Biochemist: Here is our target, a bacterial protein with a DNA-binding domain of the methylated-DNA–protein-cysteine S-methyltransferase family: MPTVSPSIRQKIYALVSRIPEGTVATYGQIAERVGMGPRQVGRALAEMPKGVACPWHRVINARGEVSLRSGSKVAHLKQQRLLEREGVVFRNGRVDLEVYRWHPDV

The starting binder is this antibody Fv: VH: EVQLVESGGDLVKPGGSLKLSCAASGFTFSDYWMSWVRQTPDKRLEWVATIGQESGTTYYPDSVKGRFTISRDNAKNTLYLQMSSLKSEDSAMYYCARPDQKLGMVLAYWGQGTLVTVSA VL: DIVMTQSPSSLTVTAGEKVTMSCTSSQSVLSSGLGINFLTWYQQKPGQPPKVLIYWASNRYSGVPDRFTGSGSGTDFTLTISSVQAEDLAVYYCQNSYKFRLTFGGGTKLELK

Backbone model:
Amino acid sequence: MPTVSPSIRQKIYALVSRIPEGTVATYGQIAERVGMGPRQVGRALAEMPKGVACPWHRVINARGEVSLRSGSKVAHLKQQRLLEREGVVFRNGRVDLEVYRWHPDV
Amino acid sequence: EVQLVESGGDLVKPGGSLKLSCAASGFTFSDYWMSWVRQTPDKRLEWVATIGQESGTTYYPDSVKGRFTISRDNAKNTLYLQMSSLKSEDSAMYYCARPDQKLGMVLAYWGQGTLVTVSA
Amino acid sequence: DIVMTQSPSSLTVTAGEKVTMSCTSSQSVLSSGLGINFLTWYQQKPGQPPKVLIYWASNRYSGVPDRFTGSGSGTDFTLTISSVQAEDLAVYYCQNSYKFRLTFGGGTKLELK
Repeated sequence: MPTVSPSIRQKIYALVSRIPEGTVATYGQIAERVGMGPRQVGRALAEMPKGVACPWHRVINARGEVSLRSGSKVAHLKQQRLLEREGVVFRNGRVDLEVYRWHPDV
Repeated sequence: EVQLVESGGDLVKPGGSLKLSCAASGFTFSDYWMSWVRQTPDKRLEWVATIGQESGTTYYPDSVKGRFTISRDNAKNTLYLQMSSLKSEDSAMYYCARPDQKLGMVLAYWGQGTLVTVSA
Repeated sequence: DIVMTQSPSSLTVTAGEKVTMSCTSSQSVLSSGLGINFLTWYQQKPGQPPKVLIYWASNRYSGVPDRFTGSGSGTDFTLTISSVQAEDLAVYYCQNSYKFRLTFGGGTKLELK
């Protein structure tokens, strides 16, 4: 029963909160920096407490797609719409990570 | 109908300051990135500033960085440009522009502009 | 920043002629992953603000006549007007929107004889 420690969970939210409007990061990018797997990052974001103001919508999969991890077509469309409002262009359900990927180390 | 109306252009001396406003209507202002673009007397278009939905997300070219500040008041549907340390090369017609949401930074809507003249 | 260069700076033509103007960028504006060139053409008629003519290098914006054609990819782009009309008297600008820094070309002024 691998439990994400409170300190690692806070690192995930703190790191995701640094993603600028109009850019995206992959689950793998977040996972690598916090020492977790991408699935654990996705779970931490999906189970985020209501009071946490974290831009979870800026985290997408490695193919440049919004994820169905939330299990809802409405949530999936909402994530894409939020990113489109931030100037992120989608074509055929994909974002070009070369254009929009966040590079926090540079 | 999307409307953008700029105001606040004036004649100012070099080193002076001026604040431009852009009143927005006909769309949900808080949902959109906004830009200022100026047109100099020789008819060149120069991008001046962009602001995201969040007031902290801003971009500037080097020519105005540190002198100009873009801001917005979403409750008033108003975009602002605070200009300081003005130079003669800042003389231009200043346009407020809104992108088409799904096309990226394709500036689909423009105001009629407000004229700024910097002269001794 | 990506530098946009347009040529020629002006053209004088007779109505009905075909007109071609070019725009080059100092860096590629192509998203190979999306197949999108983030290159926009604007038309600015005298006394008016600019209007979008072509987006993503080759797509006509709503209401734009089919005599206007955008082409090119990567760094080299062309706007063509197949048969110039009197109402096409304007300055034409290209714009880079590859990321969030919006650089413009110097413009091509179209005049009629």

Where do they meet?

Structural biologist: All structures and binding effects here are computed, and none is measured. Numbering runs sequentially along each chain, without an antibody scheme. VH faces a charged patch formed by the target's loop residue Glu21 and its helical Arg58, Glu84, Arg85 and Glu86. VL lies along the target's loop from Gly87 to Asp96, also reaching Gly22 and Val99. Each trial modifies the best design so far, the template.

Biochemist: The first trial combines VH Q53I with VL F100R. Is this variant a stronger binder?

Structural biologist: Yes, it is predicted to be stronger, and it becomes the template. In CDR-H2, Ile53 gives up glutamine's side-chain hydrogen bonds to the target's Glu21 and Arg85, but still packs against both and keeps a backbone bond to Glu21. In CDR-L3, Phe100 rests on the target's Gly22 and Gly87, whereas Arg100 hydrogen-bonds to the backbone of Gly22 and Glu86. Arginine suits exposed carbonyls, but either substitution could account for the gain.

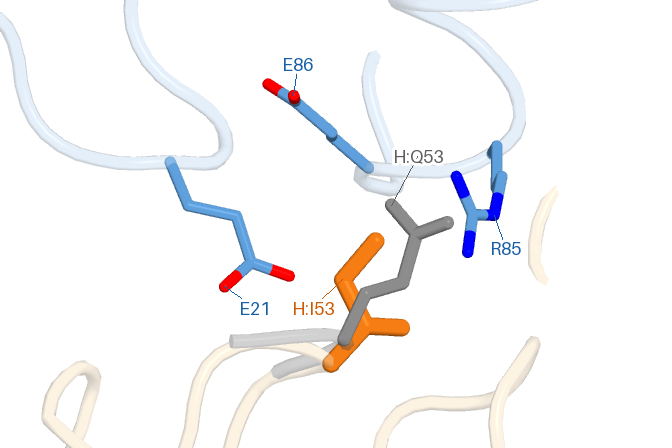
VH Q53I beside the target's Glu21, Arg85 and Glu86, with the old side chain gray, the new one orange and target residues blue. In every panel, a dashed line is a polar contact in that particular model; the text goes by what most predictions agree on, which may be fewer bonds.

Biochemist: Tell me if VH I53V compromises binding.

Structural biologist: No, predicted binding is intact, and the template keeps Ile53. Valine retains the backbone bond and packs against the same target residues, so isoleucine's extra carbon seems dispensable.

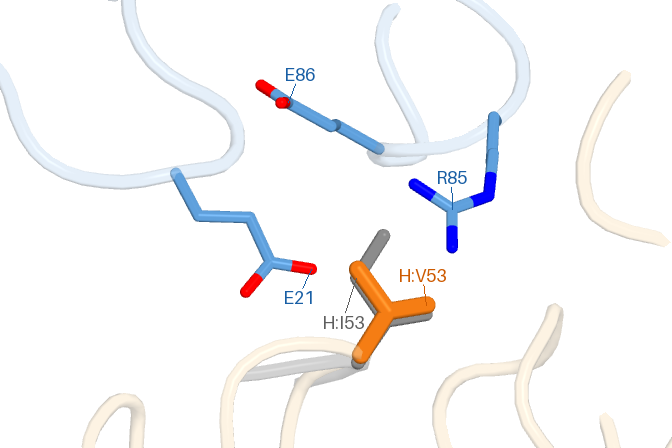
VH I53V near the target's Glu21, Arg85 and Glu86.

Biochemist: After VH G52L, does binding go down?

Structural biologist: Yes, it goes down in the prediction, so Gly52 stays. This CDR-H2 glycine only grazes the target's Glu21. Leucine presses against it, while VH Trp33 and Ile53 lose their packing there and Trp33 also loses its hydrogen bond. I infer that the added bulk crowds a tight space.

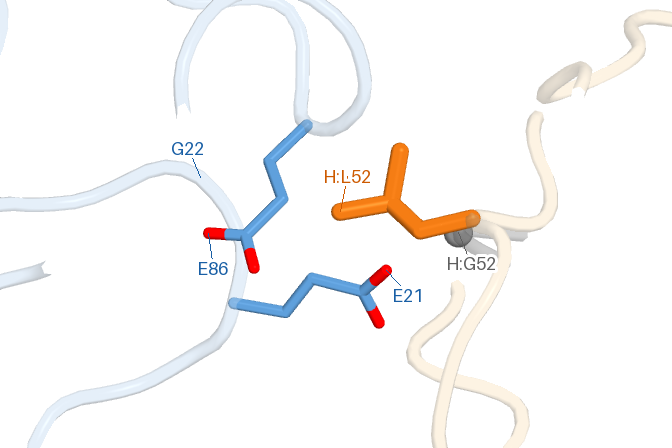
VH G52L with the target's Glu21, Gly22 and Glu86.

Biochemist: Does VH T57D make a stronger binder?

Structural biologist: No, it is predicted to be far weaker and is dropped. Thr57, in CDR-H2, hydrogen-bonds to the target's Glu21 and packs against it. The aspartate variant cannot be placed reliably on the target. Repulsion between neighboring carboxylates is a plausible cause.

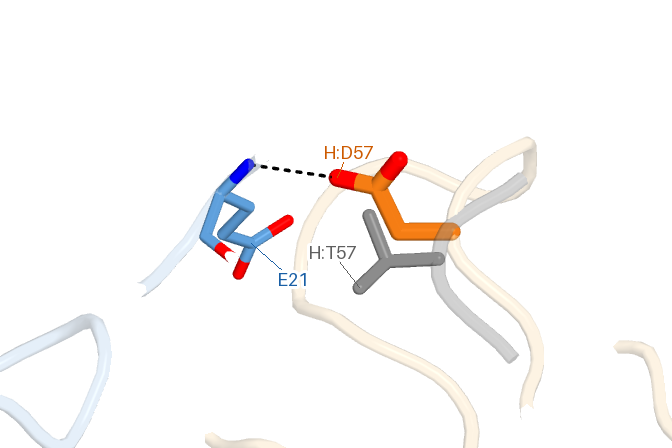
VH T57D and the target's Glu21.

Biochemist: Tell me whether VL G35D compromises binding.

Structural biologist: No, modelled binding holds, and the template is unchanged. This CDR-L1 position hydrogen-bonds to the target's Arg91 through its backbone, which aspartate does too. Its negative charge forms no salt bridge with that arginine.

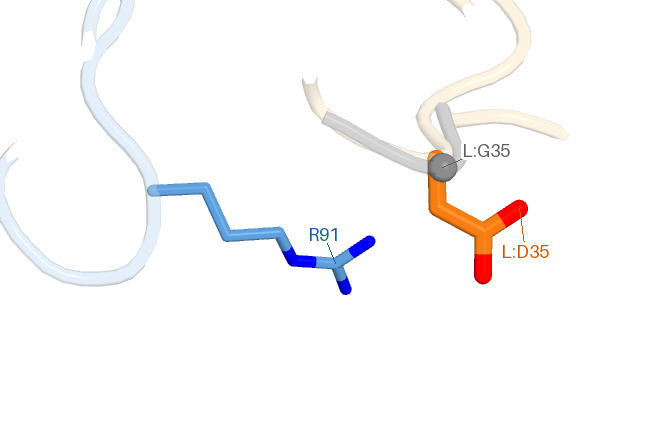
VL G35D next to the target's Arg91.

Biochemist: Does binding fall with VL K99F?

Structural biologist: No, it is expected to stay level, and Lys99 remains. In CDR-L3, lysine and phenylalanine both lean on the target's Val99. Lysine's hydrocarbon stem may already supply the nonpolar surface needed.

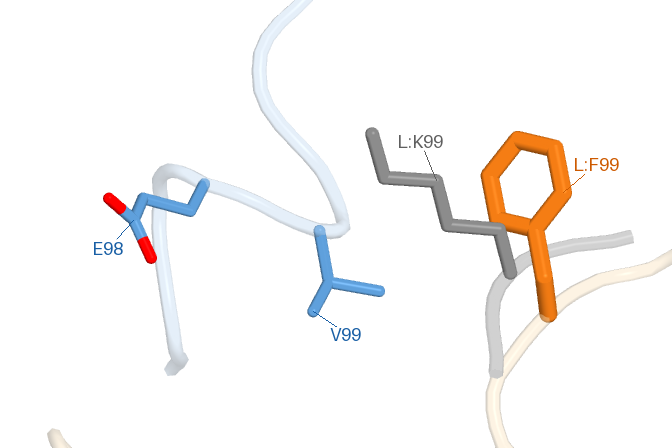
VL K99F beside the target's Glu98 and Val99.

Biochemist: Is the variant with VH I53P and VL F38R a stronger binder?

Structural biologist: No, the prediction is far weaker, and neither is kept. In the template, Ile53 has its backbone bond to the target's Glu21, and Phe38 in CDR-L1 packs against the target's Val89. The variant has no dependable bound arrangement. Proline lacks a backbone NH to donate, and arginine puts charge beside a hydrophobic residue, so either could be responsible.

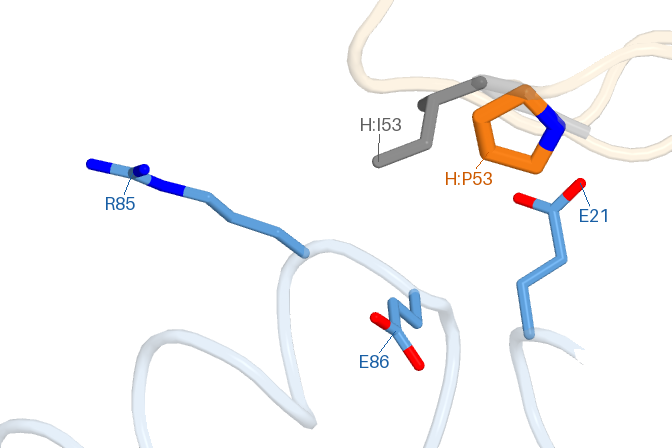
VH I53P with the target's Glu21, Arg85 and Glu86.

Biochemist: Tell me if VH E54I together with VL G33I compromises binding.

Structural biologist: Yes, predicted binding is compromised, so both are discarded. Glu54, in CDR-H2, forms a salt bridge with the target's Arg58 while lying against the like-charged Glu21. Isoleucine keeps only the backbone bond to Glu21, and neighboring Ile53 loses its packing there. In CDR-L1, Ile33 packs against the target's Asp96, which glycine merely brushes. This trial cannot separate their effects.

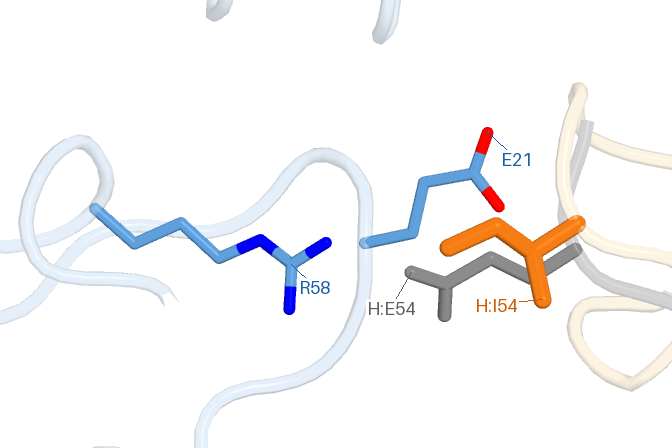
VH E54I near the target's Glu21 and Arg58.

Biochemist: With VH W33L, does binding go down?

Structural biologist: No, it is predicted to go up instead, and this becomes the template. Trp33, in CDR-H1, hydrogen-bonds to the target's Glu21 and packs against Glu21 and Glu86. Leucine retains only the Glu86 packing. The contacts don't explain the gain, though a smaller side chain may fit more comfortably.

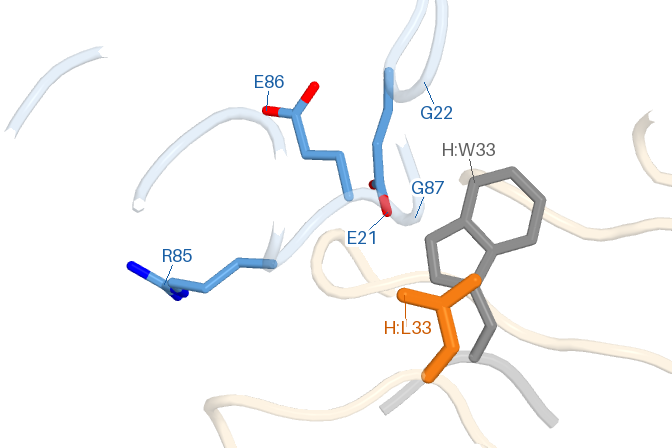
VH W33L among the target's Glu21, Gly22, Arg85, Glu86 and Gly87.

Biochemist: Do VH L103F and VL S32G together give a stronger binder?

Structural biologist: No, it is modelled to bind about as well, and neither is adopted. Before and after, position 103 in CDR-H3 hardly reaches the target's Val89, and position 32 in CDR-L1 only skims Asp96. Both appear peripheral in this template.

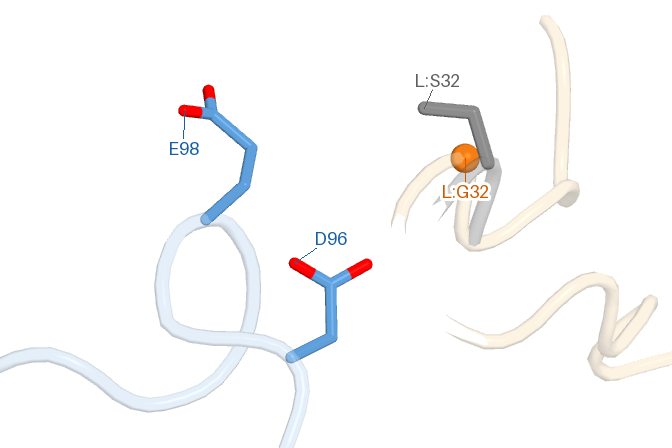
VL S32G near the target's Asp96 and Glu98.

Biochemist: Tell me if VH E54K compromises binding.

Structural biologist: No, computed binding is intact, and Glu54 stays. Lysine loses the salt bridge to the target's Arg58 but removes the like-charge pairing with Glu21, and the backbone bond survives. Those electrostatic changes may cancel.

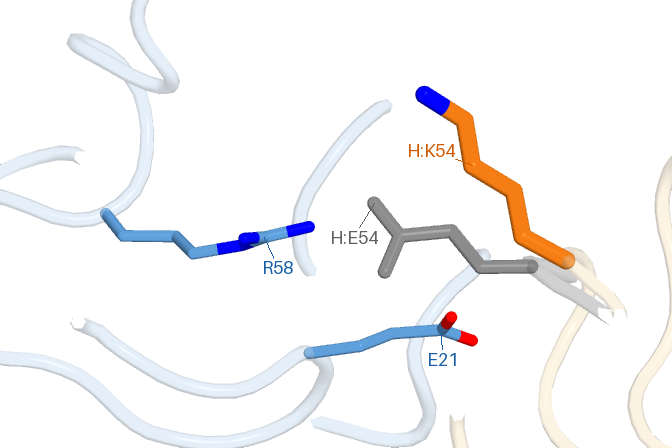
VH E54K with the target's Glu21 and Arg58.

Biochemist: Does binding decline after VH T57K plus VL K99I?

Structural biologist: Yes, it is predicted to decline, and the template stands. Like threonine, Lys57 packs against the target's Glu21, but it makes no salt bridge despite the opposite charge. Ile99 loses lysine's contact with the target's Val99. A poor fit at either position could explain the loss.

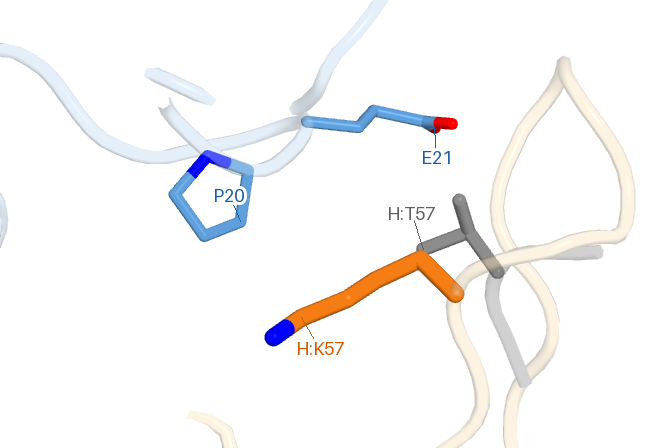
VH T57K beside the target's Pro20 and Glu21.

Biochemist: Is the VH Y59F variant a stronger binder?

Structural biologist: No, it is expected to bind about as well, so Tyr59 remains. The tyrosine, beside CDR-H2's other contact residues, only just reaches the target's Glu21, and phenylalanine makes no lasting contact. The hydroxyl apparently contributes little.

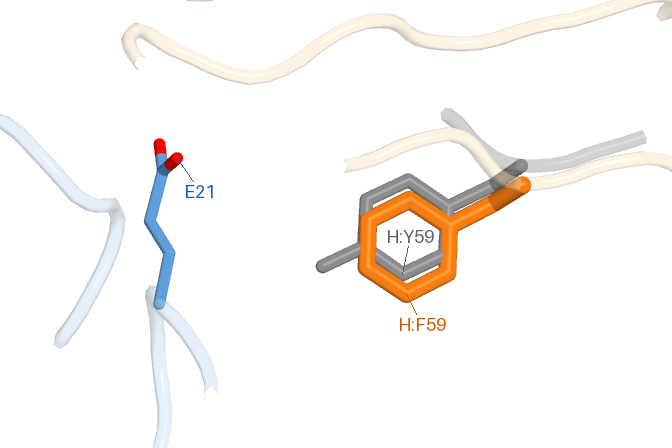
VH Y59F and the target's Glu21.

Biochemist: Tell me whether VL F38Y compromises binding.

Structural biologist: It doesn't; it strengthens predicted binding and becomes the template. Phenylalanine packs against the target's Val89, whereas tyrosine packs against Asp96 and Val99 and hydrogen-bonds to Asp96. VL Ser32 and Tyr98 also gain hydrogen bonds to the target's Glu98. The hydroxyl probably gives the ring a polar anchor and helps settle the surrounding loops.

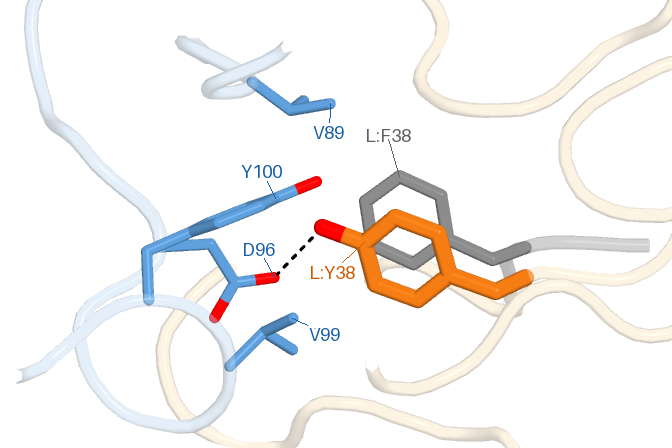
VL F38Y among the target's Val89, Asp96, Val99 and Tyr100.

Biochemist: After VH D100P, does binding go down?

Structural biologist: No, it stays level in the prediction, and Asp100 is retained. Neither residue at this CDR-H3 position touches the target consistently. Adjacent VH Gln101 trades a hydrogen bond to the backbone of the target's Arg85 for packing against it, apparently an even exchange.

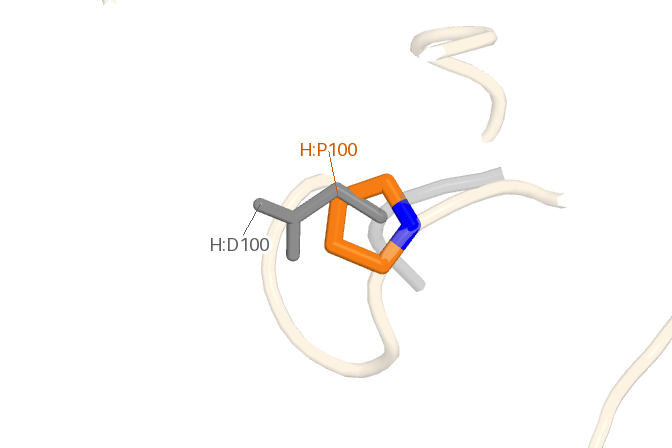
VH D100P, with no target residue close enough to be drawn.

Biochemist: Does VH E54G make a stronger binder?

Structural biologist: No, modelled binding is about the same, and the template is unchanged. Glycine keeps the backbone bond to the target's Glu21, shedding both the Arg58 salt bridge and the repulsion from Glu21. VH Thr57 also loses its hydrogen bond to Glu21. As with lysine, the result suggests that glutamate's side chain brings little net benefit.

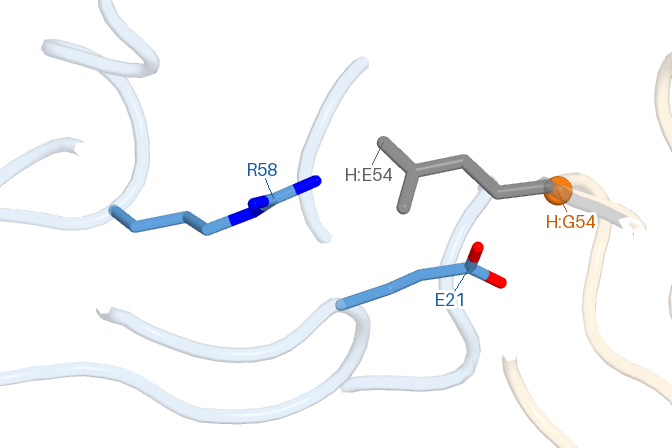
VH E54G near the target's Glu21 and Arg58.

Biochemist: Tell me if VH E54G combined with VL L34V compromises binding.

Structural biologist: No, predicted binding holds, though neither is carried forward. Gly54 behaves much as it does alone. Leu34, in CDR-L1, packs against the target's Arg91, Arg94, Val95 and Asp96, while valine retains only the Asp96 packing and the backbone bond to Arg91. Leucine's wider reach seems less important than it looks.

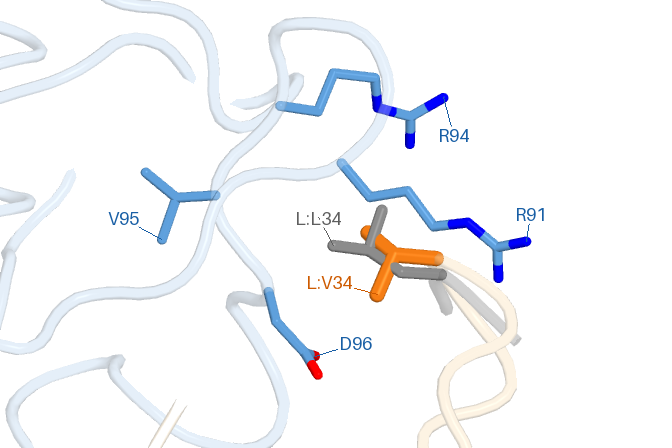
VL L34V with the target's Arg91, Arg94, Val95 and Asp96.

Biochemist: Does binding drop with VH D31N and VH K102R?

Structural biologist: No, it is computed to stay level, so the template stands. In CDR-H1, asparagine replaces aspartate's salt bridge to the target's Arg85 with simple packing. In CDR-H3, arginine packs against the target's Glu84 just as lysine does. The salt bridge looks dispensable, unless Arg102 compensates for it.

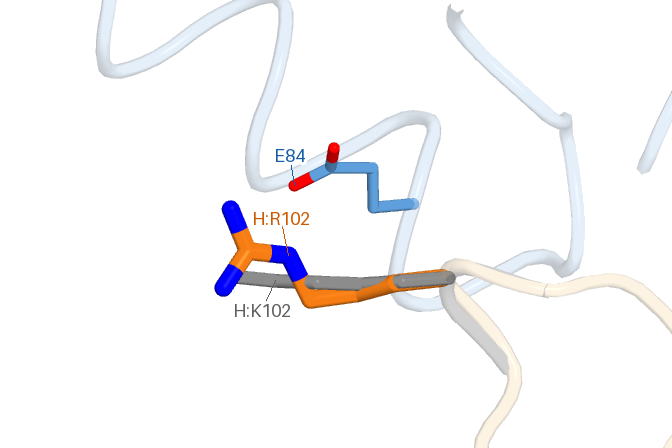
VH K102R beside the target's Glu84.

Biochemist: Which design is best overall?

Structural biologist: The one carrying VH W33L and Q53I with VL F38Y and F100R. It is predicted to bind far better than the starting antibody, with moderate confidence in the modelled interface. Its sequence is: VH: EVQLVESGGDLVKPGGSLKLSCAASGFTFSDYLMSWVRQTPDKRLEWVATIGIESGTTYYPDSVKGRFTISRDNAKNTLYLQMSSLKSEDSAMYYCARPDQKLGMVLAYWGQGTLVTVSA VL: DIVMTQSPSSLTVTAGEKVTMSCTSSQSVLSSGLGINYLTWYQQKPGQPPKVLIYWASNRYSGVPDRFTGSGSGTDFTLTISSVQAEDLAVYYCQNSYKRRLTFGGGTKLELK

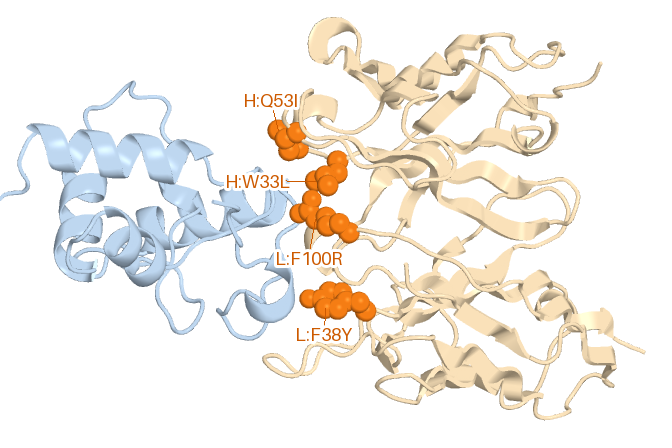
The whole final complex, with the target pale blue, the binder pale orange and side chains that differ from the start as orange spheres.

Biochemist: What does this target want from a binder?

Structural biologist: The predictions favor a close, uncrowded fit around the target's Glu21, Arg85 and Glu86. That means leucine over tryptophan at VH 33, glycine at 52 and threonine at 57. Isoleucine or valine serves at VH 53, with backbone bonds from 53 and 54 to Glu21. The salt bridges from VH 31 and 54 appear optional.

On VL, they favor tyrosine at 38, whose ring and hydroxyl suit the target's Val99 and Asp96, with Ser32 and Tyr98 bonding to Glu98 and the CDR-L1 backbone holding Arg91. Arg100 reaches the target's Gly22 backbone, although its benefit is only seen jointly with VH Ile53.

The clearest things to avoid are bulk at VH 52 and a negative charge at VH 57. The predictions also disfavor VH Pro53 with VL Arg38, VH Ile54 with VL Ile33, and VH Lys57 with VL Ile99, without showing which member of each pair does the harm.